Biochemist: How does a binder hold a surface where hydrophobic side chains and exposed backbone lie among lysines, arginines and glutamates? That is the problem at this site on a YokE-like PH domain-containing protein from a Flavobacteriales bacterium.

The target sequence is: MLFKTSQNQKKIREELVNICGKAYTLLEKIKYGFYGSPKYLLLNIRPTAFDIDFENYNDLVYCTIEMRTKGSAIYFRHKNEEYVLMSRYNQMSFLNNDGKLEAQVKNYILKLKIADTKAHKKFMQSFMKSRNFSSQ

The starting minibinder, of 67 residues, is: SEKERQEKIAELIKRAVDAEKKYEEAVAKKDELSKNGKPEEAKKVSFFDGHVEMNELLNQIALLKEQ

The predicted pose of the binder on its target:
Amino acid sequence: MLFKTSQNQKKIREELVNICGKAYTLLEKIKYGFYGSPKYLLLNIRPTAFDIDFENYNDLVYCTIEMRTKGSAIYFRHKNEEYVLMSRYNQMSFLNNDGKLEAQVKNYILKLKIADTKAHKKFMQSFMKSRNFSSQ
Amino acid sequence: SEKERQEKIAELIKRAVDAEKKYEEAVAKKDELSKNGKPEEAKKVSFFDGHVEMNELLNQIALLKEQ
């Protein structure tokens, strides 16, 4: 589910918990490690929503992924608006093809580029453990 | 040295605590602006930079702990 973070904050906080679950505490994040992704370059998101348009945008768009207890939240900024895309782990998948990463997140497909290969590998290990656990 | 590694980890934890506080303050400010019908001003308050900073600090801590 995709939201503008400038909109109804109460609904966004409720949907974050409902879809993605509780945020991990700072202590838990330190203990487990790699529960947040490195910065990825967001090349495209489909289908389009709101006024998002990568074809007519001159600046680079980056995203990060936050792991929560039931799923993940993907954050990015485009045209001075910040967005959050929320999904359960079982509705998320990744395909890595020649340094390009394609993420399917519910009905959205994100095309990403990996910049920090080491951090990406570590994050993906954590993500896949959580995804596999949630499917049990 | 082990002492230097532990000192660096402690420094990064302090920065992560401070980054979390800044993030919480940004959330509260964005919420207040949205509640007051000021969505254009709420756009100027960024969650994204806070997420990037938090992830970077936490990942650095995790890498040092693995050494």

Structural biologist: The structures are models, and every verdict on binding is a prediction drawn from them, not a measurement. The binder's third helix supplies most of the interface, helped by the first helix, the second and a loop. Each trial edits the best design so far, which we call the reference, and is compared with it.

Biochemist: What does binder Ser34 to Thr do?

Structural biologist: It is predicted to be neutral. This first-helix serine hydrogen-bonds to the backbone of target Ser6, whereas threonine rests against target Gln9, apparently an even exchange. Neutral edits are not carried forward.

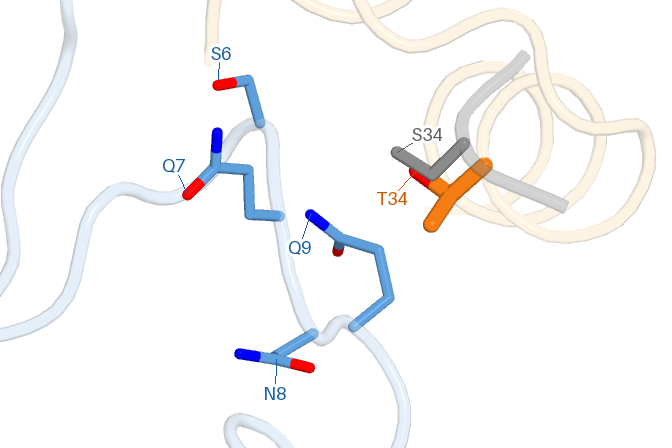
Ser34 to Thr, with the old side chain gray, the new one orange, and target residues Ser6 through Gln9 blue. In every panel, a dashed line is a polar contact in that particular model; a bond that most other predictions lack is treated as absent in the text.

Biochemist: And Lys43 to Ala with Ser46 to Phe?

Structural biologist: The prediction is again neutral. In the second helix, alanine gives up the lysine's salt bridge to target Glu81. In the loop, phenylalanine replaces hydrogen bonds to target Arg77 and Glu82 with packing against both and Asn80, which may compensate.

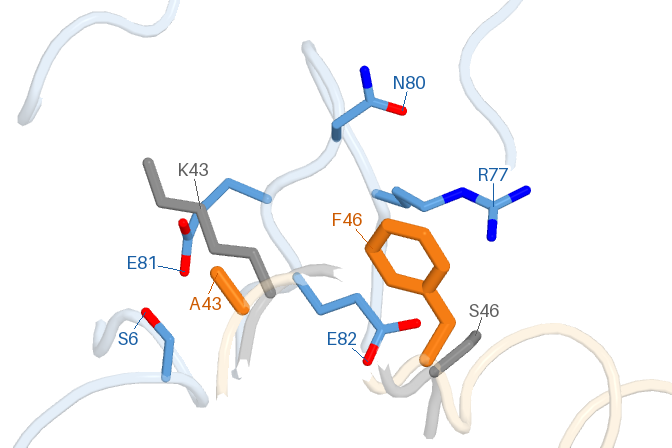
Lys43 to Ala and Ser46 to Phe beside target Arg77, Asn80, Glu81 and Glu82.

Biochemist: What about Lys30 to Leu with Lys43 to Asn?

Structural biologist: Predicted binding is essentially unchanged. Position 30, in the first helix, shifts from target Thr5 to Gln9. Asn43 trades the salt bridge for backbone hydrogen bonds with target Ser6 and Gln9, while binder Ser34 loses its own bond to Ser6.

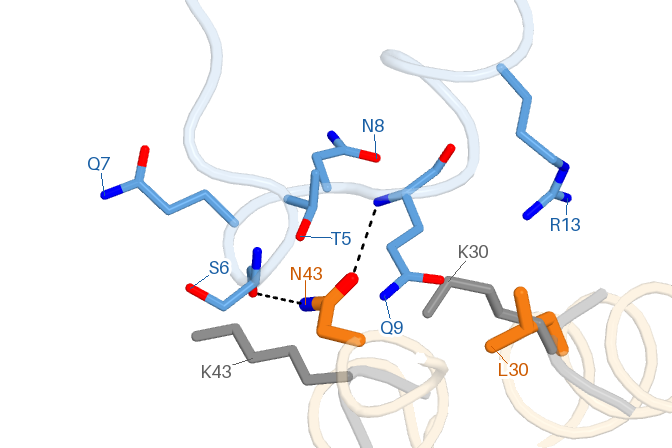
Lys30 to Leu and Lys43 to Asn near target Thr5, Ser6 and Gln9, with the old binder overlaid on the new pose.

Biochemist: How do Val52 to Tyr and Leu58 to Ile fare?

Structural biologist: These third-helix edits are predicted to be neutral. Tyrosine keeps valine's contact with target Lys39 and reaches Thr64 and the Tyr62 backbone. Isoleucine adds target Leu26 to Lys29 and Ile30. However, binder Phe47 and Phe48 lose some strand contacts, perhaps cancelling the gains.

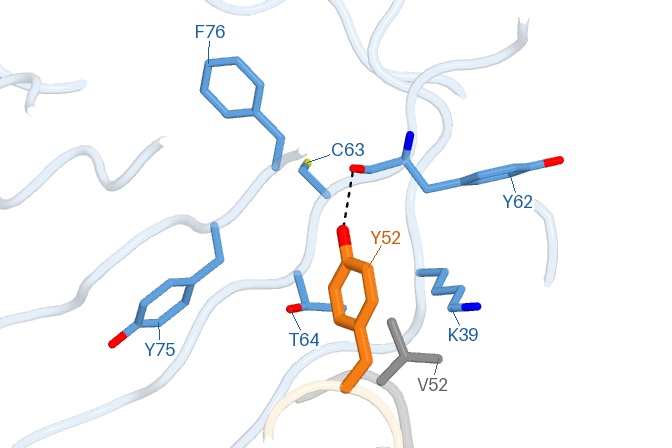
Val52 to Tyr among target Lys39, Tyr62 and Thr64.

Biochemist: What follows from Leu58 to Arg with Ala62 to Gly?

Structural biologist: The pair is predicted to be strongly deleterious. Arginine loses the packing on target Ile30 and puts a positive charge beside target Lys29. Glycine nearly abandons target Phe34, and generally destabilizes helices. Either edit could be responsible.

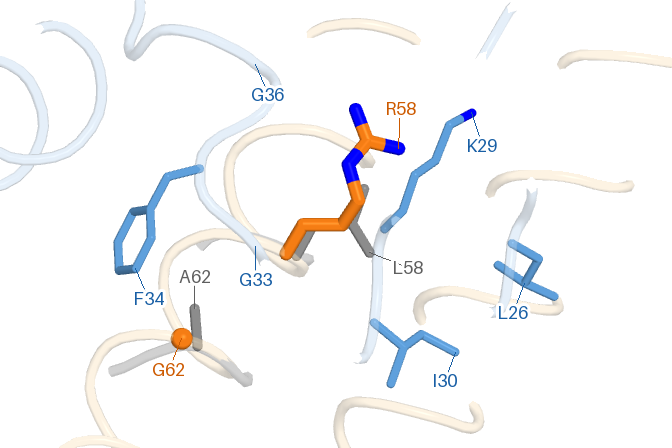
Leu58 to Arg and Ala62 to Gly facing target Lys29, Ile30 and Phe34.

Biochemist: And Ser46 to His with Leu58 to Met?

Structural biologist: This trial comes out neutral in the prediction. Histidine keeps a hydrogen bond to target Arg77, lies against Glu82 and bonds to the Asn80 backbone. Methionine, like isoleucine, covers target Leu26, Lys29 and Ile30, suggesting that this patch accepts various hydrophobic shapes.

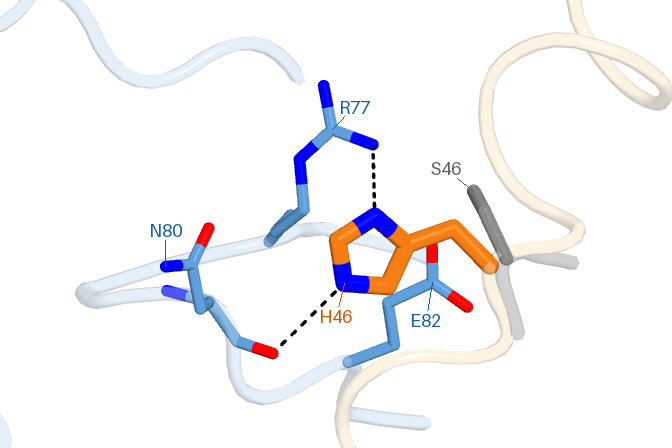
Ser46 to His with target Arg77, Asn80 and Glu82.

Biochemist: What of Asn36 to Lys with Ser46 to Pro?

Structural biologist: No appreciable change is predicted. Position 36, in the first helix, has no lasting target contact before or after. Proline loses serine's hydrogen bonds and only grazes target Glu82, so those bonds look dispensable.

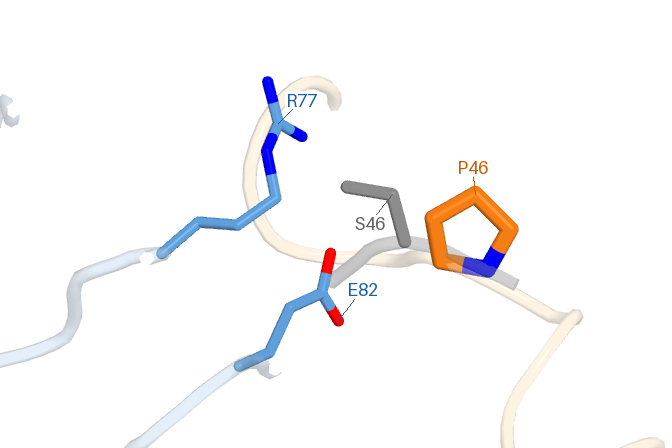
Ser46 to Pro next to target Arg77 and Glu82.

Biochemist: Suppose the edits are Asn55 to Leu and Leu63 to Phe?

Structural biologist: Together they are predicted to be beneficial, and both enter the reference. They sit in the third helix. Leu55 stays against target Gly36, exchanging a hydrogen bond to the Ser37 backbone for packing on Thr64. Phe63 keeps target Phe34 and Lys118 and adds Ala119 and Lys122. A broad ring plausibly suits an aromatic neighbor flanked by lysine hydrocarbon stems, but this trial cannot apportion credit.

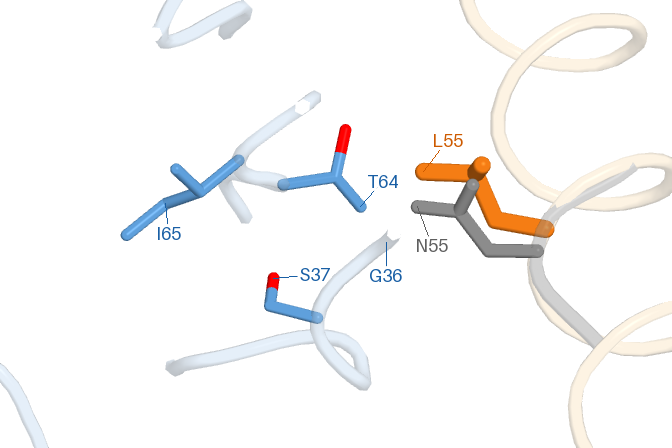
Asn55 to Leu beside target Gly36, Ser37 and Thr64.

Biochemist: How about Asp31 to Glu with Asn59 to Gln?

Structural biologist: That is predicted to be deleterious. Glu31, in the first helix, preserves aspartate's packing on target Gln9 and salt bridge to Arg13. Gln59, in the third, leaves target Phe34 for Pro38 and the backbone of Gly36 and Ser37. Losing Phe34 or ordering longer side chains may be the cost.

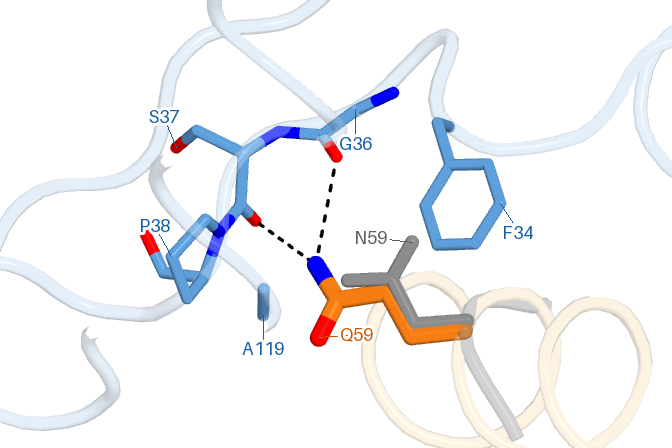
Asn59 to Gln near target Phe34, Gly36, Ser37 and Pro38.

Biochemist: And Val27 to Ala with Phe63 to Thr?

Structural biologist: A strongly deleterious effect is predicted. Position 27, in the first helix, hardly engages the target either way. Threonine hydrogen-bonds to target Lys122 but surrenders the ring's packing around Phe34, the likelier cause, though the edits are not separated.

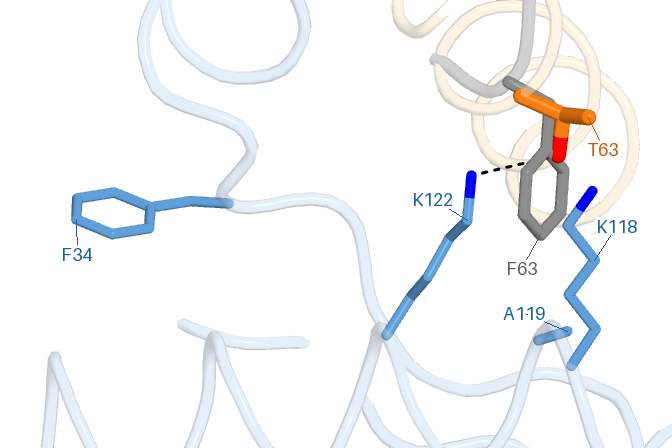
Phe63 to Thr with target Phe34, Lys118, Ala119 and Lys122.

Biochemist: What does Asp31 to Ala do alone?

Structural biologist: It is predicted to be beneficial, and Ala31 joins the reference. Packing on target Gln9 persists while the salt bridge to Arg13 disappears. The contacts alone do not explain the gain; perhaps the bridge never repays the cost of stripping water from the carboxylate.

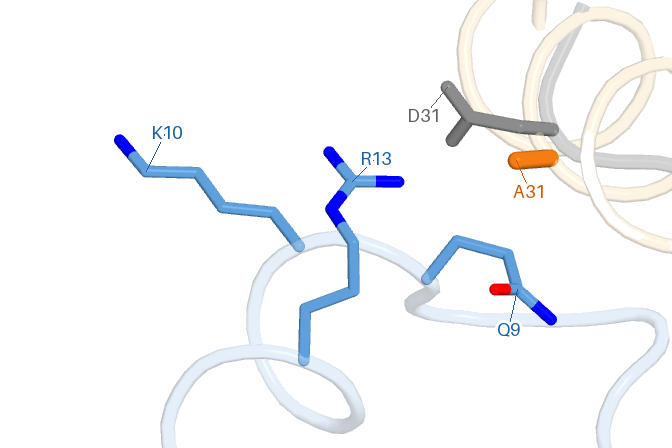
Asp31 to Ala opposite target Gln9, Lys10 and Arg13.

Biochemist: What about Ser34 to Thr with Asn59 to His?

Structural biologist: The prediction is strongly deleterious. Thr34 loses serine's hold on target Ser6 and Gln9, and binder Lys30 and Ala42 also slip from that end of the target. Yet His59 keeps target Phe34, adds Ser37, Pro38 and Ala119, and hydrogen-bonds to the Gly36 backbone. Local gains need not improve the whole.

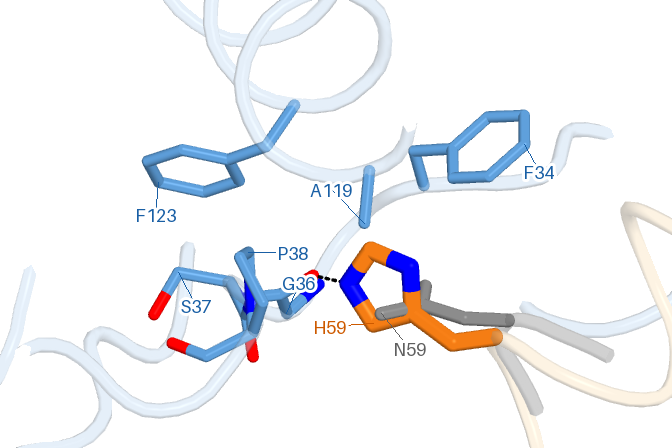
Asn59 to His among target Phe34, Gly36, Ser37, Pro38 and Ala119.

Biochemist: And Tyr23 to Glu with Leu55 to Asn?

Structural biologist: This too is predicted to be strongly deleterious. Asn55 regains its bond to the target Ser37 backbone but loses leucine's packing on Thr64. Tyr23, in the first helix, only brushes target Tyr75, and glutamate makes no lasting contact. The tyrosine might support the binder's own fold, but the cause is unresolved.

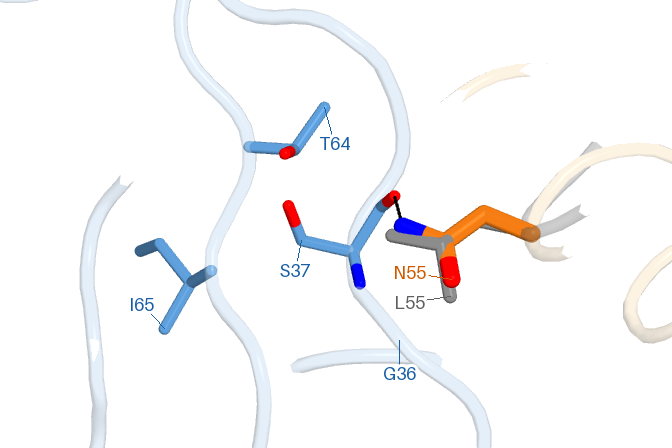
Leu55 to Asn near target Gly36, Ser37 and Thr64.

Biochemist: What happens with Asn59 to His by itself?

Structural biologist: Alone, it is predicted to be strongly deleterious. Histidine adds target Ala119 to Phe34, with no backbone hydrogen bond, while binder Ser34 and His51 lose their bonds to target Ser6 and Thr64, respectively. The ring may disturb how this reference sits.

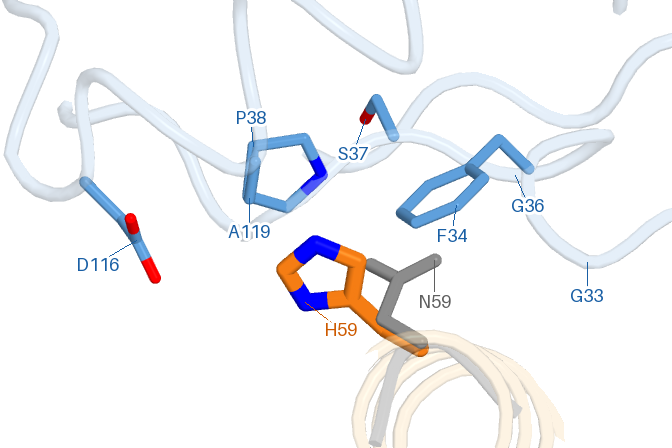
Asn59 to His beside target Phe34, Gly36 and Ala119.

Biochemist: And Ala31 to Lys?

Structural biologist: A deleterious result is predicted. Lysine loses alanine's contact with target Gln9, and binder Val17 and Glu20 come away from target Leu26. Repulsion from target Arg13 may contribute.

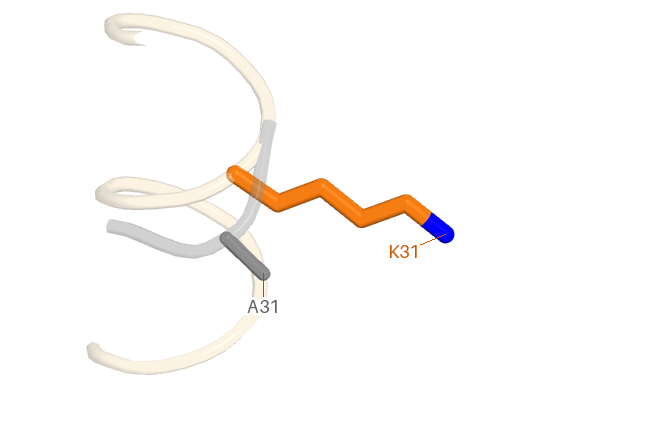
Ala31 to Lys, with the old binder overlaid on the new pose and no target residue near enough to draw.

Biochemist: How does Ser34 to Thr fare on this reference?

Structural biologist: Once more it is predicted to be neutral. Packing along target Ser6, Gln7 and Gln9 stands in for the backbone hydrogen bond. This points to histidine as the main liability when the two edits are paired.

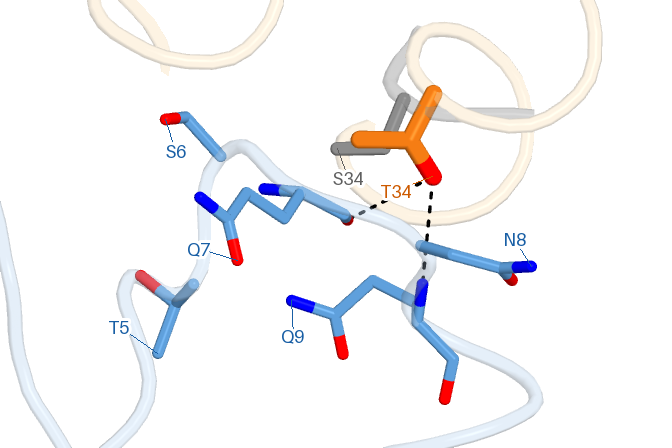
Ser34 to Thr alongside target Ser6, Gln7 and Gln9.

Biochemist: What about Leu55 to Asn together with Asn59 to His?

Structural biologist: The combination is predicted to be beneficial and becomes the reference. Asn55 stays on target Gly36 and hydrogen-bonds to Thr64 and the Ser37 backbone, as leucine's side chain cannot. His59 extends from target Phe34 to Ser37, Pro38 and Ala119, and bonds to the Gly36 backbone.

So histidine's effect depends on position 55, one helical turn away. Perhaps asparagine lets both residues settle against this target loop, where leucine does not. Histidine's own contacts cannot be the whole explanation, since it makes the same ones in the unfavorable trial with Thr34 and Leu55.

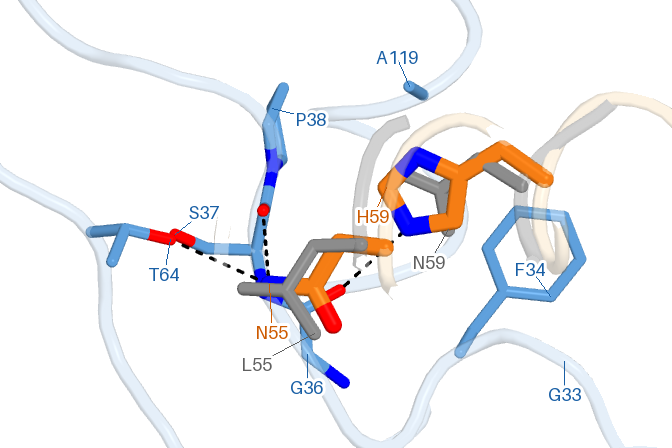
Leu55 to Asn and Asn59 to His with target Phe34, Gly36, Ser37, Pro38 and Thr64.

Biochemist: And Phe48 to Tyr with Lys65 to Arg?

Structural biologist: These edits, at opposite ends of the third helix, are predicted to be neutral. Tyrosine preserves the ring's contacts across the target strands but loses Lys39. Arginine bonds to the backbone of target Ile30 just as lysine does.

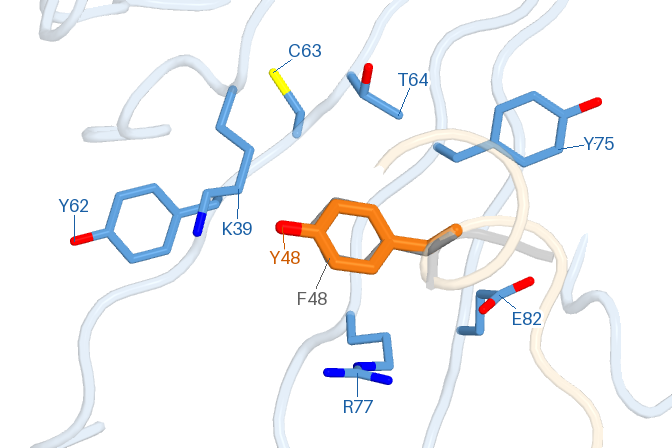
Phe48 to Tyr among target Tyr62, Thr64, Tyr75, Arg77 and Glu82.

Biochemist: Which design is best overall?

Structural biologist: The one carrying Asp31 to Ala, Asn59 to His and Leu63 to Phe, with Asn55 restored. It is predicted to bind far better than the start, and its interface is modeled with confidence.

Its sequence is: SEKERQEKIAELIKRAVDAEKKYEEAVAKKAELSKNGKPEEAKKVSFFDGHVEMNELLHQIAFLKEQ

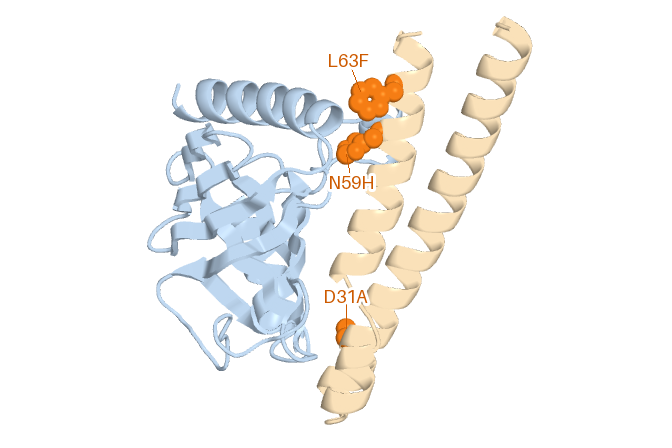
The final complex, with the target pale blue, the binder pale orange, and side chains that differ from the start as orange spheres.

Biochemist: What does this target want from a binder?

Structural biologist: The predictions favor a helix with an aromatic ring at position 48 on the target strands, a hydrophobic side chain at 58 against target Lys29 and Ile30, and a large nonpolar one, such as phenylalanine, at 63 beside target Phe34. Between the rings, they favor binder Asn55 and His59 as a pair, hydrogen-bonding to the target loop's backbone. At binder position 31 they prefer small, uncharged alanine, while 34, 43 and 46 tolerate variety.

They disfavor charge at 31 and His59 alongside Leu55. On the evidence of paired edits only, they also caution against binder Arg58 with Gly62, Thr63 with Ala27, Gln59 with Glu31, and Glu23 with Asn55.